# ThiS from candidate division MSBL1: mutation review of an antibody Fv

Target, thiamine biosynthesis protein ThiS from candidate division MSBL1: MSGMEIEVQVIGDRSPEVPELPPEPLIEDLLEKLDKNREMVVVKRNEKIIPEEEALEDGDKITIIPIASGG

Starting antibody Fv, heavy chain then light chain, each numbered sequentially from 1: VH: EVQLVESGGGVVQPGRSLRLSCAASGFTFSLFIMHWVRQAPGKGPEWVAVIGKYGEDTHSADSVKGRFTISRDNSFNTLYLQMNSLGPEDTAVYYCARDEFLVDEDDDISLGLFWGQGTLVTVSS VL: QSVLTQPPSVSGAPGQRVTISCTGSSSDLGDGDNVHWYQQLPGRAPKLLIFDNNKRPSGVPDRFSGSKSGTSASLAITGLQTEDEAYYYCQSNQDGPPPLVFGGGTKVTVL

Predicted complex (target, then binder):
């Protein structure tokens, strides 16, 4: 455990438990651990929509917004 | 100001091809999943296709599958629709659409669509 | 043929209330499927009017309201005004193809 504290919400689903993440984790690492298709989700950090290449920071509030893709 | 401006529509004969473009501005295009939606004269809208943020995951309606291809160029903030083997049933105004993320005072996020102004495609002999 | 069913037209006098229904199958408009409504003025693109069944975007007057129960959704316009004369479309999201399904539209006429 890195000691990082984050809050995660997935729109339209139960809030997941925060998974174990690699050192210096990126948003995309979170998406991978949560088994989310990075192509078909939008990520909000705190108040802003951000790219998943950004680093997770201690205290982040992450909202994952799945977009229906038909597949 | 968010803008979506479609172009490339026109009058074509059946069996021909057209390529539509949608120029996006006022937002970070690469962060958004994009759609094409069409509306035949006097009819309700019909979903045509969707493309993921990086252009690697796409899906299209059965009515256009194999004939239409959605694509994007994130370096030019442009969405495309390649339309092959056009028939009269494809006559419609074609809209580029972005998922509209509406955040209320309680931080609830909902998904509607933000629509461009549309480009008319007429397939007529 | 539209996936969601709307009446083709409704009418009312200025100041009156009109309602527009939107119905679908349980797979297209069931529990967990949220409904959005668009207003389309003549010659214009649709514009989001109601989202998530009953929520209004900033700038939409409170005389527009929405509701959903089972496989039926409704848009209500109270205090009807001449500028409300337009086409209104419902839309739902779903998990399968197609991900977006629409109604055929309702013309609102102000008498």
């Amino acid at each position: 455990m890195s000691g990082m504290e984050i809050e995660v919400q997935v729109i339209g689903d139960r809030s997941p438990e925060v998974p174990e993440l690699p050192p210096e984790p990126l948003i995309e690492d979170l998406l991978e651990k949560l088994d989310k298709n990075r192509e078909m989700v939008v990520v909000k950090r705190n108040e802003k929509i951000i790219p998943e290449e950004e680093a997770l920071e201690d205290g982040d509030k992450i909202t994952i917004i799945p977009i229906a893709s038909g597949g | 100001e968010v803008q979506l401006v479609e172009s490339g529509g026109g009058v074509v004969q059946p069996g021909r091809s057209l390529r539509l473009s949608c120029a996006a501005s006022g937002f970070t295009f690469s962060l958004f999943i994009m759609h094409w939606v069409r509306q035949a004269p006097g009819k309700g809208p019909e979903w045509v296709a969707v493309i993921g943020k990086y252009g690697e995951d796409t899906h299209s309606a059965d009515s256009v599958k194999g004939r239409f291809t959605i694509s994007r160029d994130n370096s030019f903030n442009t969405l495309y629709l390649q339309m092959n083997s056009l028939g009269p049933e494809d006559t419609a105004v074609y809209y580029c659409a972005r998922d509209e993320f509406l955040v209320d005072e309680d931080d609830d996020i909902s998904l509607g669509l933000f629509w461009g102004q549309g480009t008319l495609v007429t397939v007529s002999s | 043929q539209s996936v969601l069913t709307q009446p083709p037209s409704v009418s009312g006098a200025p100041g009156q209330r009109v309602t527009i229904s939107c119905t679908g199958s349980s797979s297209d408009l069931g529990d967990g499927d949220n409904v959005h409504w668009y207003q389309q003025l003549p010659g214009r693109a649709p514009k989001l009017l109601i989202f998530d069944n009953n929520k209004r975007p900033s700038g939409v007057p409170d005389r527009f309201s929405g509701s959903k129960s089972g496989t039926s959704a409704s848009l209500a316009i109270t205090g009807l005004q001449t500028e409300d004369e337009a086409y209104y479309y419902c839309q739902s999201n779903q998990d399968g193809p197609p991900p977006l399904v629409f109604g055929g539209g309702t013309k609102v006429t102000v008498l």

Every structure and binding outcome described here is computed, not measured in a laboratory.

## Trial 1: heavy L31W/G52I/E56T

The parent here is the starting design, and the mutant changes L31 in CDR-H1 and G52 and E56 in CDR-H2. Scored computationally, the triple mutant is strongly detrimental, so the parent stays. In the parent, heavy L31 sits against target I49, I50 and P51, G52 only grazes E39 and M40, and the backbone of E56 hydrogen-bonds to E39. The model does not place the new side chains reliably. Two of the three mutations add bulk, which may crowd the contact, but the trial cannot say which one does the damage.

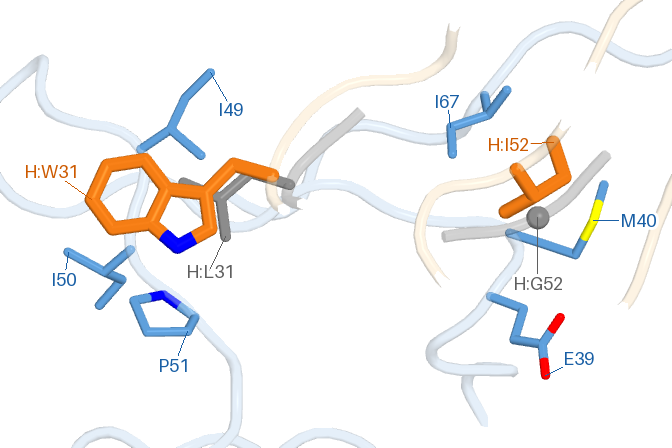
Heavy L31W and G52I near target E39, M40, I49, I50, P51 and I67, with the old side chains in gray, the new ones in orange and the target's residues in blue. Here and below, any dashes link polar atoms that lie close in one sampled model; a bond that most other predictions lack is treated as absent in the text.

## Trial 2: heavy D57L/I109V

Incorporating D57L in CDR-H2 and I109V in CDR-H3 is predicted to reduce affinity, and the parent is kept. Heavy D57 hydrogen-bonds to target N37, and its backbone bonds to E39. L57 still rests on E39 and M40 but loses both hydrogen bonds. V109 keeps I65 and gives up K44, while heavy H59 loses G71. Leucine's side chain cannot hydrogen-bond, a likely part of the cost, though the shorter valine may contribute too.

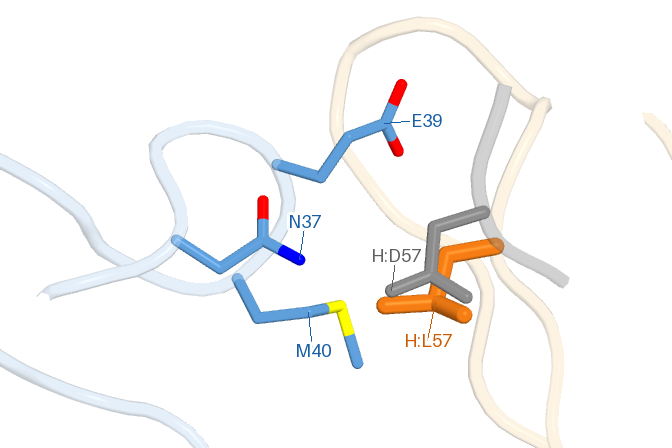
Heavy D57L beside target N37, E39 and M40.

## Trial 3: heavy L31W with light P99I

Once heavy L31W and light P99I are adopted, the binder is expected to hold the target more loosely, so neither is carried forward. Heavy L31 covers target I49, I50 and P51; light P99, in CDR-L3, covers A68, S69 and G70. Neither replacement settles into a dependable modelled position. Both new residues are hydrophobic, so lost greasiness is not the issue; a poorer fit of shape is a reasonable guess. The two effects are not separated.

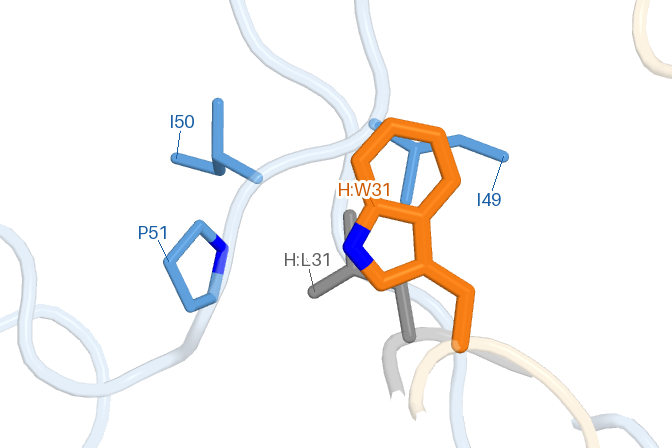
Heavy L31W beside target I49, I50 and P51.

## Trial 4: heavy G52S/D57E

With G52S and D57E, both in CDR-H2, this binder is predicted to grip the target much worse, and the parent stands. Heavy G52 has only marginal contact with target E39 and M40, whereas D57 bonds to N37 and E39 and also lies against M40. The mutant's contacts here cannot be read with confidence. Glutamate keeps aspartate's charge but is longer, so charge alone probably does not satisfy position 57. The serine could equally be responsible.

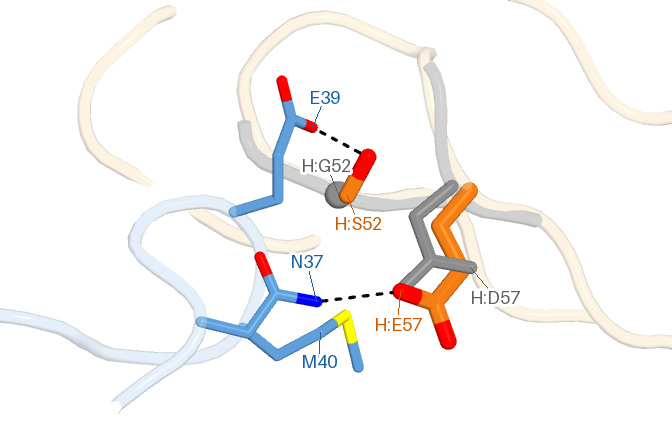
Heavy G52S and D57E near target N37, E39 and M40.

## Trial 5: heavy I33Y with light P97S

In our computational screen, heavy I33Y in CDR-H1 combined with light P97S in CDR-L3 is predicted to weaken binding severely. The parent remains. Heavy I33 nestles against target M40, V41 and I67, and light P97 touches G70. Neither new residue has a trustworthy modelled placement. Tyrosine is larger than isoleucine and carries a polar hydroxyl, so it may suit this greasy patch poorly, but the loss of proline at light 97 is not ruled out.

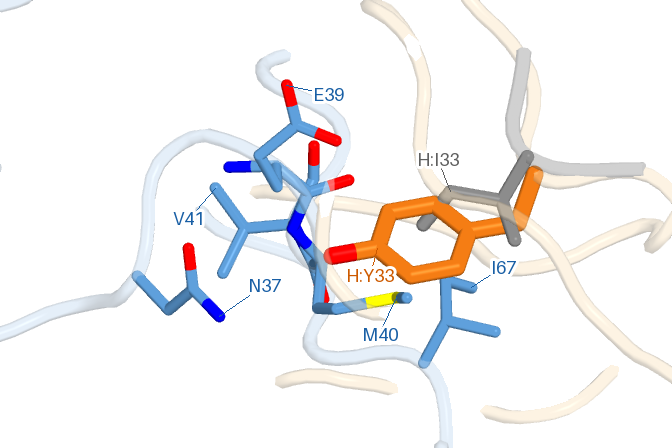
Heavy I33Y laid onto the earlier design's pose, near target N37, E39, M40, V41 and I67.

## Trial 6: heavy D57Y/H59L/I109E

Compared with the parent, the D57Y/H59L/I109E mutant may well bind the target less tightly, by prediction, and it is set aside. The parent's D57 bonds to target N37 and E39, H59 contacts S69 and G71, and I109 contacts K44 and I65. None of the replacements is placed dependably. Tyrosine removes the negative charge at 57 and adds bulk, a plausible problem, yet three simultaneous mutations leave the cause open.

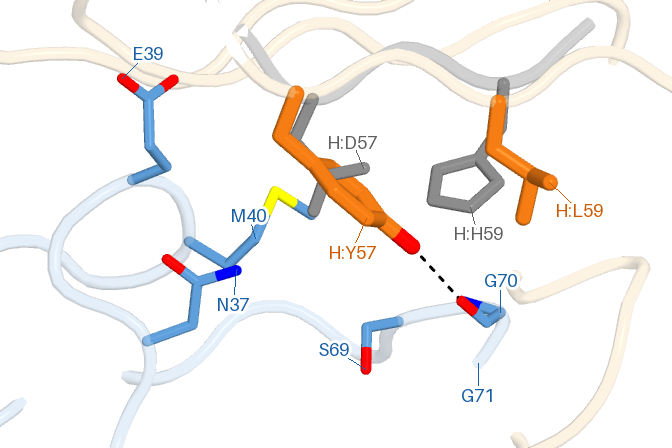
Heavy D57Y and H59L near target N37, E39, M40, S69, G70 and G71.

## Trial 7: heavy V50I/G52S with light P99F

Scored computationally, the mutant carrying heavy V50I and G52S with light P99F is strongly detrimental. The parent is unchanged. Heavy V50 touches target S69, G52 skims E39 and M40, and light P99 covers A68, S69 and G70. The model gives no reliable view of the replacements. All three mutations enlarge a side chain, so crowding is a fair inference, but no single one can be blamed.

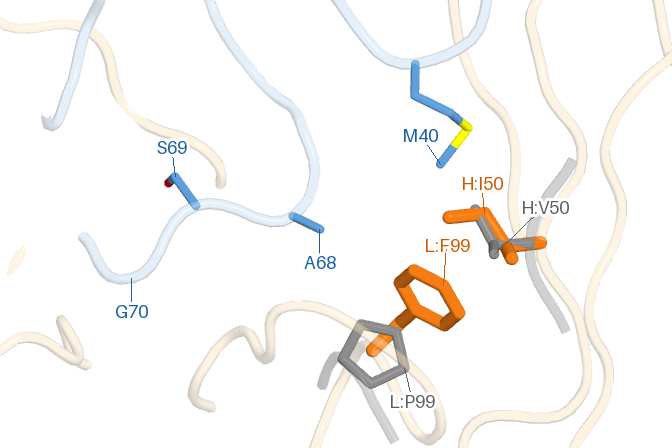
Heavy V50I and light P99F near target M40, A68, S69 and G70.

## Trial 8: heavy L31I/I109Y

Incorporating L31I and I109Y is predicted to reduce affinity, leaving the parent in place. Heavy I31 retains every contact of L31, with target I49, I50 and P51. Y109 even extends its reach, adding I11 and T63 to K44 and I65. Heavy D107 also moves away from E47, removing a like-charge approach. The contacts therefore do not explain the loss; more contact is not always better binding.

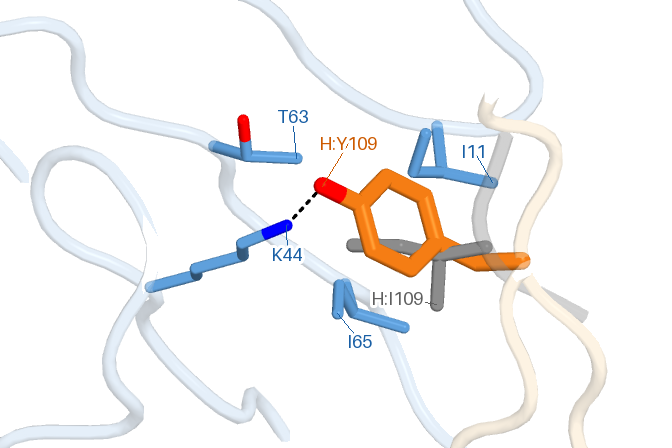
Heavy I109Y near target I11, K44, T63 and I65.

## Trial 9: heavy I33Q

Once heavy I33Q is adopted, the binder is modelled as holding the target more loosely, so I33 stays. This single mutation is a clean test of the position. Heavy I33 lies against target M40, V41 and I67; Q33 has no dependable placement. Swapping a greasy side chain for a polar one beside these hydrophobic residues probably costs favorable burial.

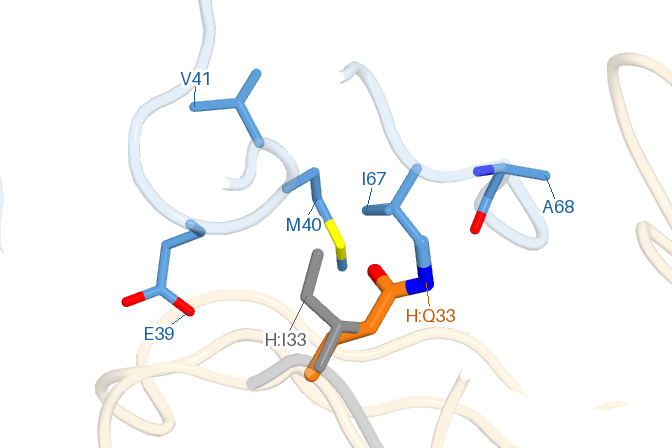
Heavy I33Q near target E39, M40, V41, I67 and A68.

## Trial 10: heavy Y54R/D99F

With Y54R in CDR-H2 and D99F in CDR-H3, this binder is predicted to grip the target far better, and the mutant becomes the new parent. Heavy Y54 hydrogen-bonds to target E52; R54 instead forms salt bridges with E52 and E53, keeps its backbone bond to E39, and tolerates nearby R38. D99 touches only I67, while F99 spreads over I65, P66 and I67. Opposite charge at one site and greasy contact at the other both look helpful, but the pair is never split.

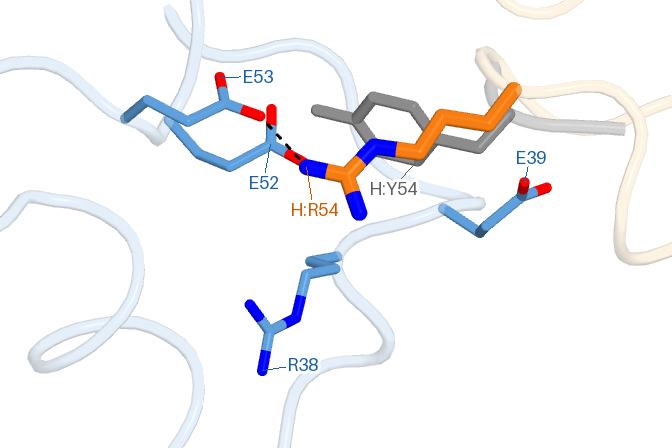
Heavy Y54R near target R38, E39, E52 and E53.

## Trial 11: heavy I109E with light D33N

In our computational screen, heavy I109E with light D33N, in CDR-L1, is predicted to leave binding about unchanged, and the parent is retained. Heavy E109 swaps target K44 for I11 while keeping I65. Light D33 merely brushes S69 and G71, and N33 has no steady contact. Elsewhere, small gains by heavy R54, H59 and F101 accompany small losses by I33, K53 and F99. That mixed exchange is consistent with no clear change.

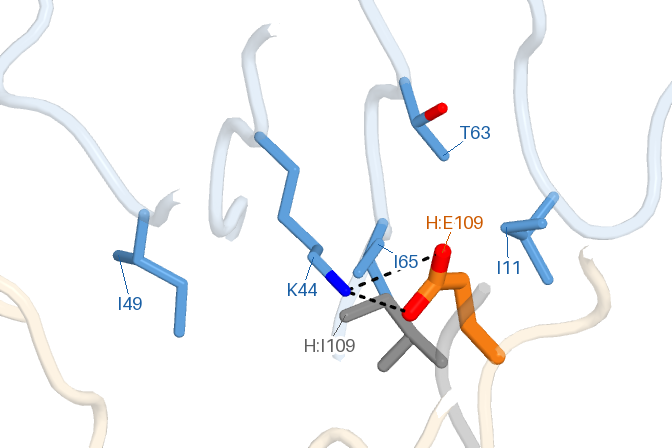
Heavy I109E near target I11, K44, I49, T63 and I65.

## Trial 12: heavy G52D/D108W

Compared with the parent, the G52D/D108W mutant may well bind the target far less tightly, by prediction. The parent stays. Heavy G52 has slight contact with target E39 and M40, and D108, in CDR-H3, has slight contact with K44. The new side chains cannot be located confidently. An acid at 52 would sit in a region near E39, where like charges may repel, but the bulky tryptophan is an equally open suspect.

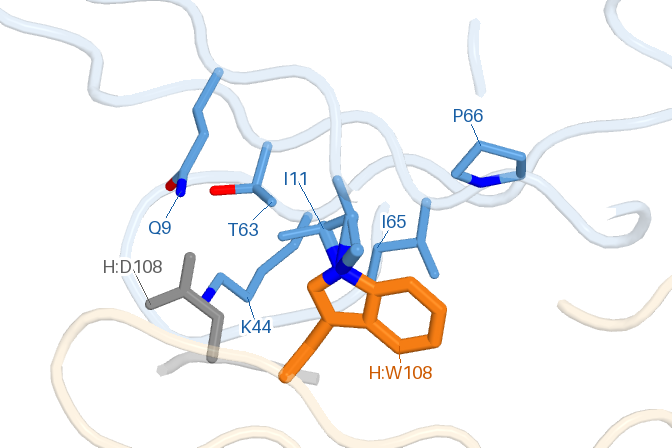
Heavy D108W near target Q9, I11, K44, T63, I65 and P66.

## Trial 13: light D33N

Scored alone in the computation, light D33N is inconsequential, and D33 is kept. The parent's light D33 reaches target S69 and G71 only faintly; N33 retains a faint touch on S69. Heavy E56 picks up some contact with E39. A side chain this peripheral probably has little to lose when its charge is removed.

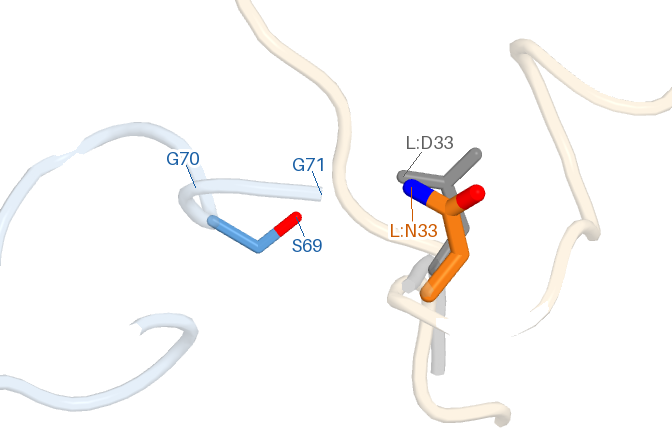
Light D33N near target S69, G70 and G71.

## Trial 14: heavy I33P

Incorporating I33P is predicted to boost affinity, and the mutant becomes the new parent. Heavy I33 touches target M40, V41, V42 and I67, whereas P33 keeps only M40 and I67. Heavy V50 and H59 gain S69, and E56 gains contact with E39; F99 loses I65 and P66, and F101 loses K44. The contact changes do not clearly account for the gain. Proline's rigidity, with its hydrophobic character retained, is one possible reason.

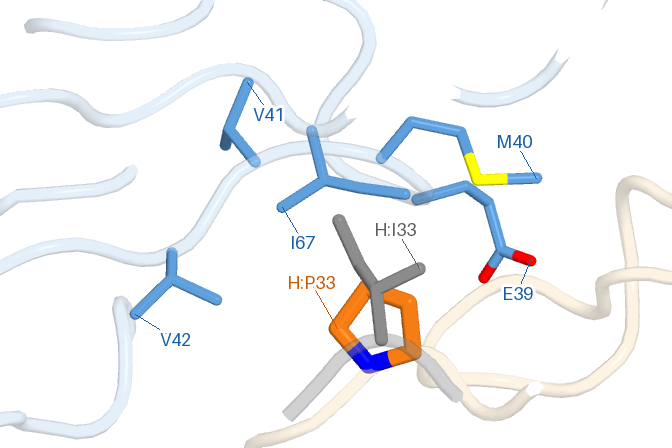
Heavy I33P near target E39, M40, V41, V42 and I67.

## Trial 15: light Q94G/L100I

Once light Q94G and L100I are adopted, the binder is expected to hold the target as before, so the parent is kept. Both residues are in CDR-L3. Light residue 94 makes only fleeting contact with target A68, as glutamine or as glycine, and residue 100 has no lasting contact in either form. With so little interface at stake, a neutral result makes sense.

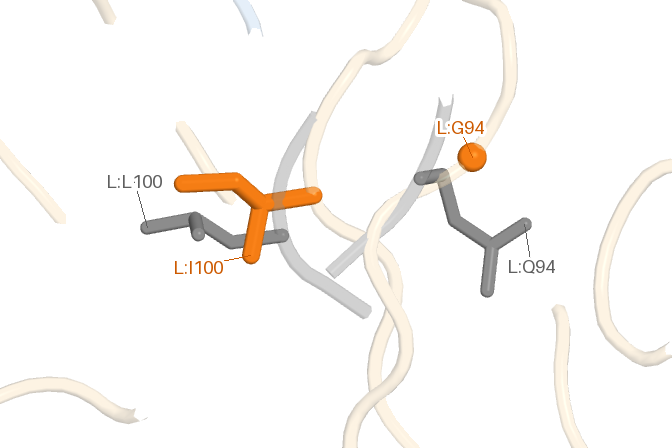
Light Q94G and L100I, with no target residue close enough to be drawn.

## Trial 16: heavy E56K

With E56K, this binder is predicted to grip the target about the same, and E56 is retained. The charge reverses, yet heavy K56 keeps both the backbone hydrogen bond to target E39 and the contact with that residue. Lysine also removes the like-charge approach to E39. Because the bond comes from the backbone, it probably depends little on which side chain is present.

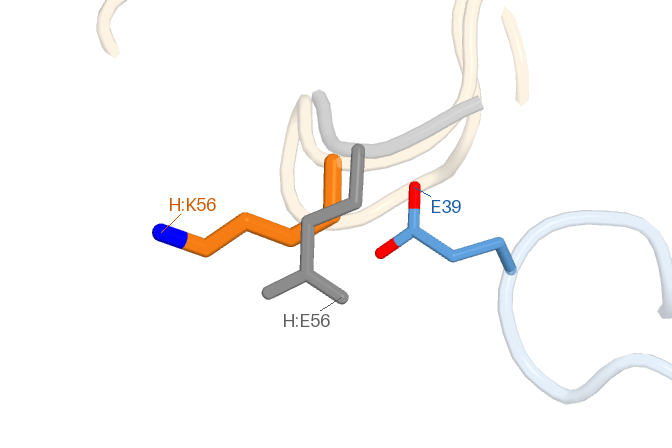
Heavy E56K beside target E39.

## Trial 17: heavy P33A/F101L/V103I

In our computational screen, P33A/F101L/V103I is predicted to weaken binding, so the parent stands. Heavy P33 loses target M40 on becoming alanine, keeping I67. F101 contacts V42, I49, I65 and I67; L101 holds only I49. V103, also in CDR-H3, loses its faint touch on K44 and E47. The reduced hydrophobic contact at 33 and 101 likely hurts, though their shares are unknown.

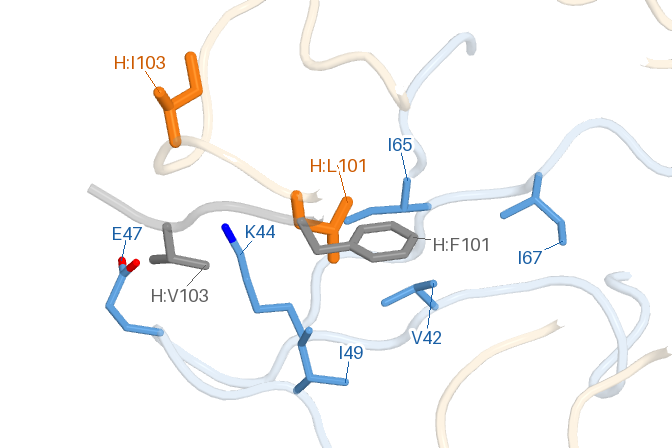
Heavy F101L and V103I near target V42, K44, E47, I49, I65 and I67.

## Trial 18: heavy I109D/L111M with light Q94G

Compared with the parent, the mutant with heavy I109D and L111M and light Q94G may well bind the target more tightly, by prediction, and it is carried forward. Heavy D109 keeps target I11 and I65 and adds a salt bridge to K44. M111 moves from a glancing touch on I65 to firm contact with I11; light G94 still only grazes A68. Heavy F32, P33 and V50 gain V42, V41 and I67, while V50 and H59 lose S69 and G55 loses its bond to E39. The new opposite-charge pairing may help, but the mutations are not tested separately.

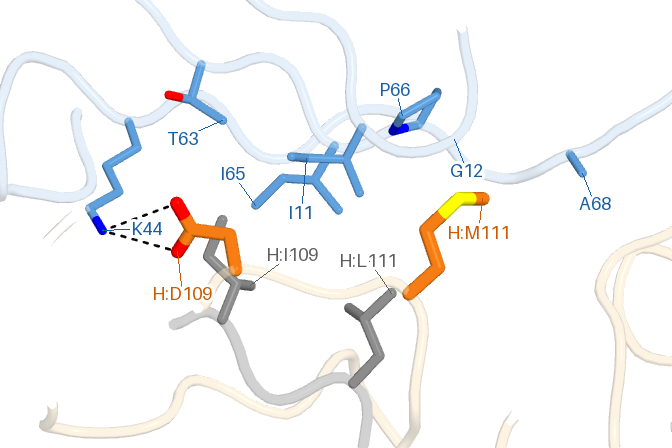
Heavy I109D and L111M and light Q94G near target I11, G12, K44, T63, I65, P66 and A68.

## The resulting design

The last mutant is the best overall, and is predicted to bind far better than the starting design. It carries heavy I33P, Y54R, D99F, I109D and L111M, plus light Q94G: VH: EVQLVESGGGVVQPGRSLRLSCAASGFTFSLFPMHWVRQAPGKGPEWVAVIGKRGEDTHSADSVKGRFTISRDNSFNTLYLQMNSLGPEDTAVYYCARFEFLVDEDDDDSMGLFWGQGTLVTVSS VL: QSVLTQPPSVSGAPGQRVTISCTGSSSDLGDGDNVHWYQQLPGRAPKLLIFDNNKRPSGVPDRFSGSKSGTSASLAITGLQTEDEAYYYCQSNGDGPPPLVFGGGTKVTVL

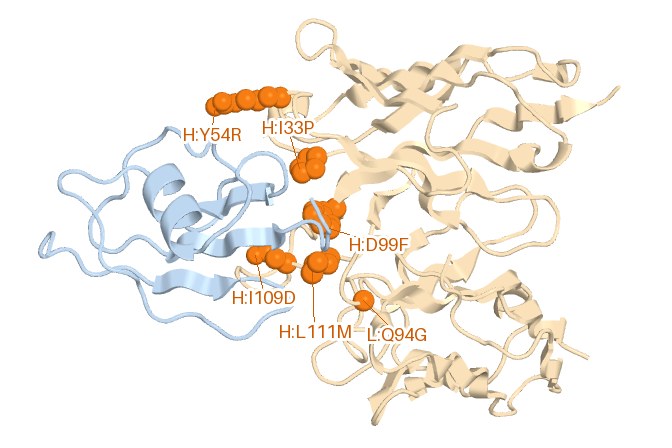
The whole final complex, with the target in pale blue, the binder in pale orange and the side chains that differ from the start as orange spheres.

## What this target wants from a binder

The predictions favor a heavy-chain-led interface. CDR-H1 supplies hydrophobic contact: L31 against target I49, I50 and P51, and a compact, nonpolar residue at 33 near M40, V41 and I67. Proline does best there; glutamine loses on its own, and tyrosine and alanine appear only in losing combinations.

In CDR-H2, the target's acidic E52 and E53 suit positive charge, supplied by heavy K53 and R54. Keep D57, which bonds to target N37 and E39; leucine, glutamate and tyrosine all accompany losses. Keep G52 as well, since isoleucine, serine and aspartate appear only in strongly losing mutants. None of these replacements at 52 or 57 is tested alone. Position 56 is more forgiving, as E56K shows.

In CDR-H3, aromatic F99 and F101 cover the hydrophobic surface around target V42, I49, I65 and I67. An acid at 109 can pair with K44, but glutamate there gives mixed results, so the support is for aspartate in its winning combination. M111 shares that uncertainty.

The light chain plays a smaller part. Keep P99, whose bulkier replacements appear only in losing combinations, and expect little from changes at light D33. Above all, avoid judging a mutation by its number of contacts: Y109 gains neighbors in a losing mutant, while P33 gives some up and wins.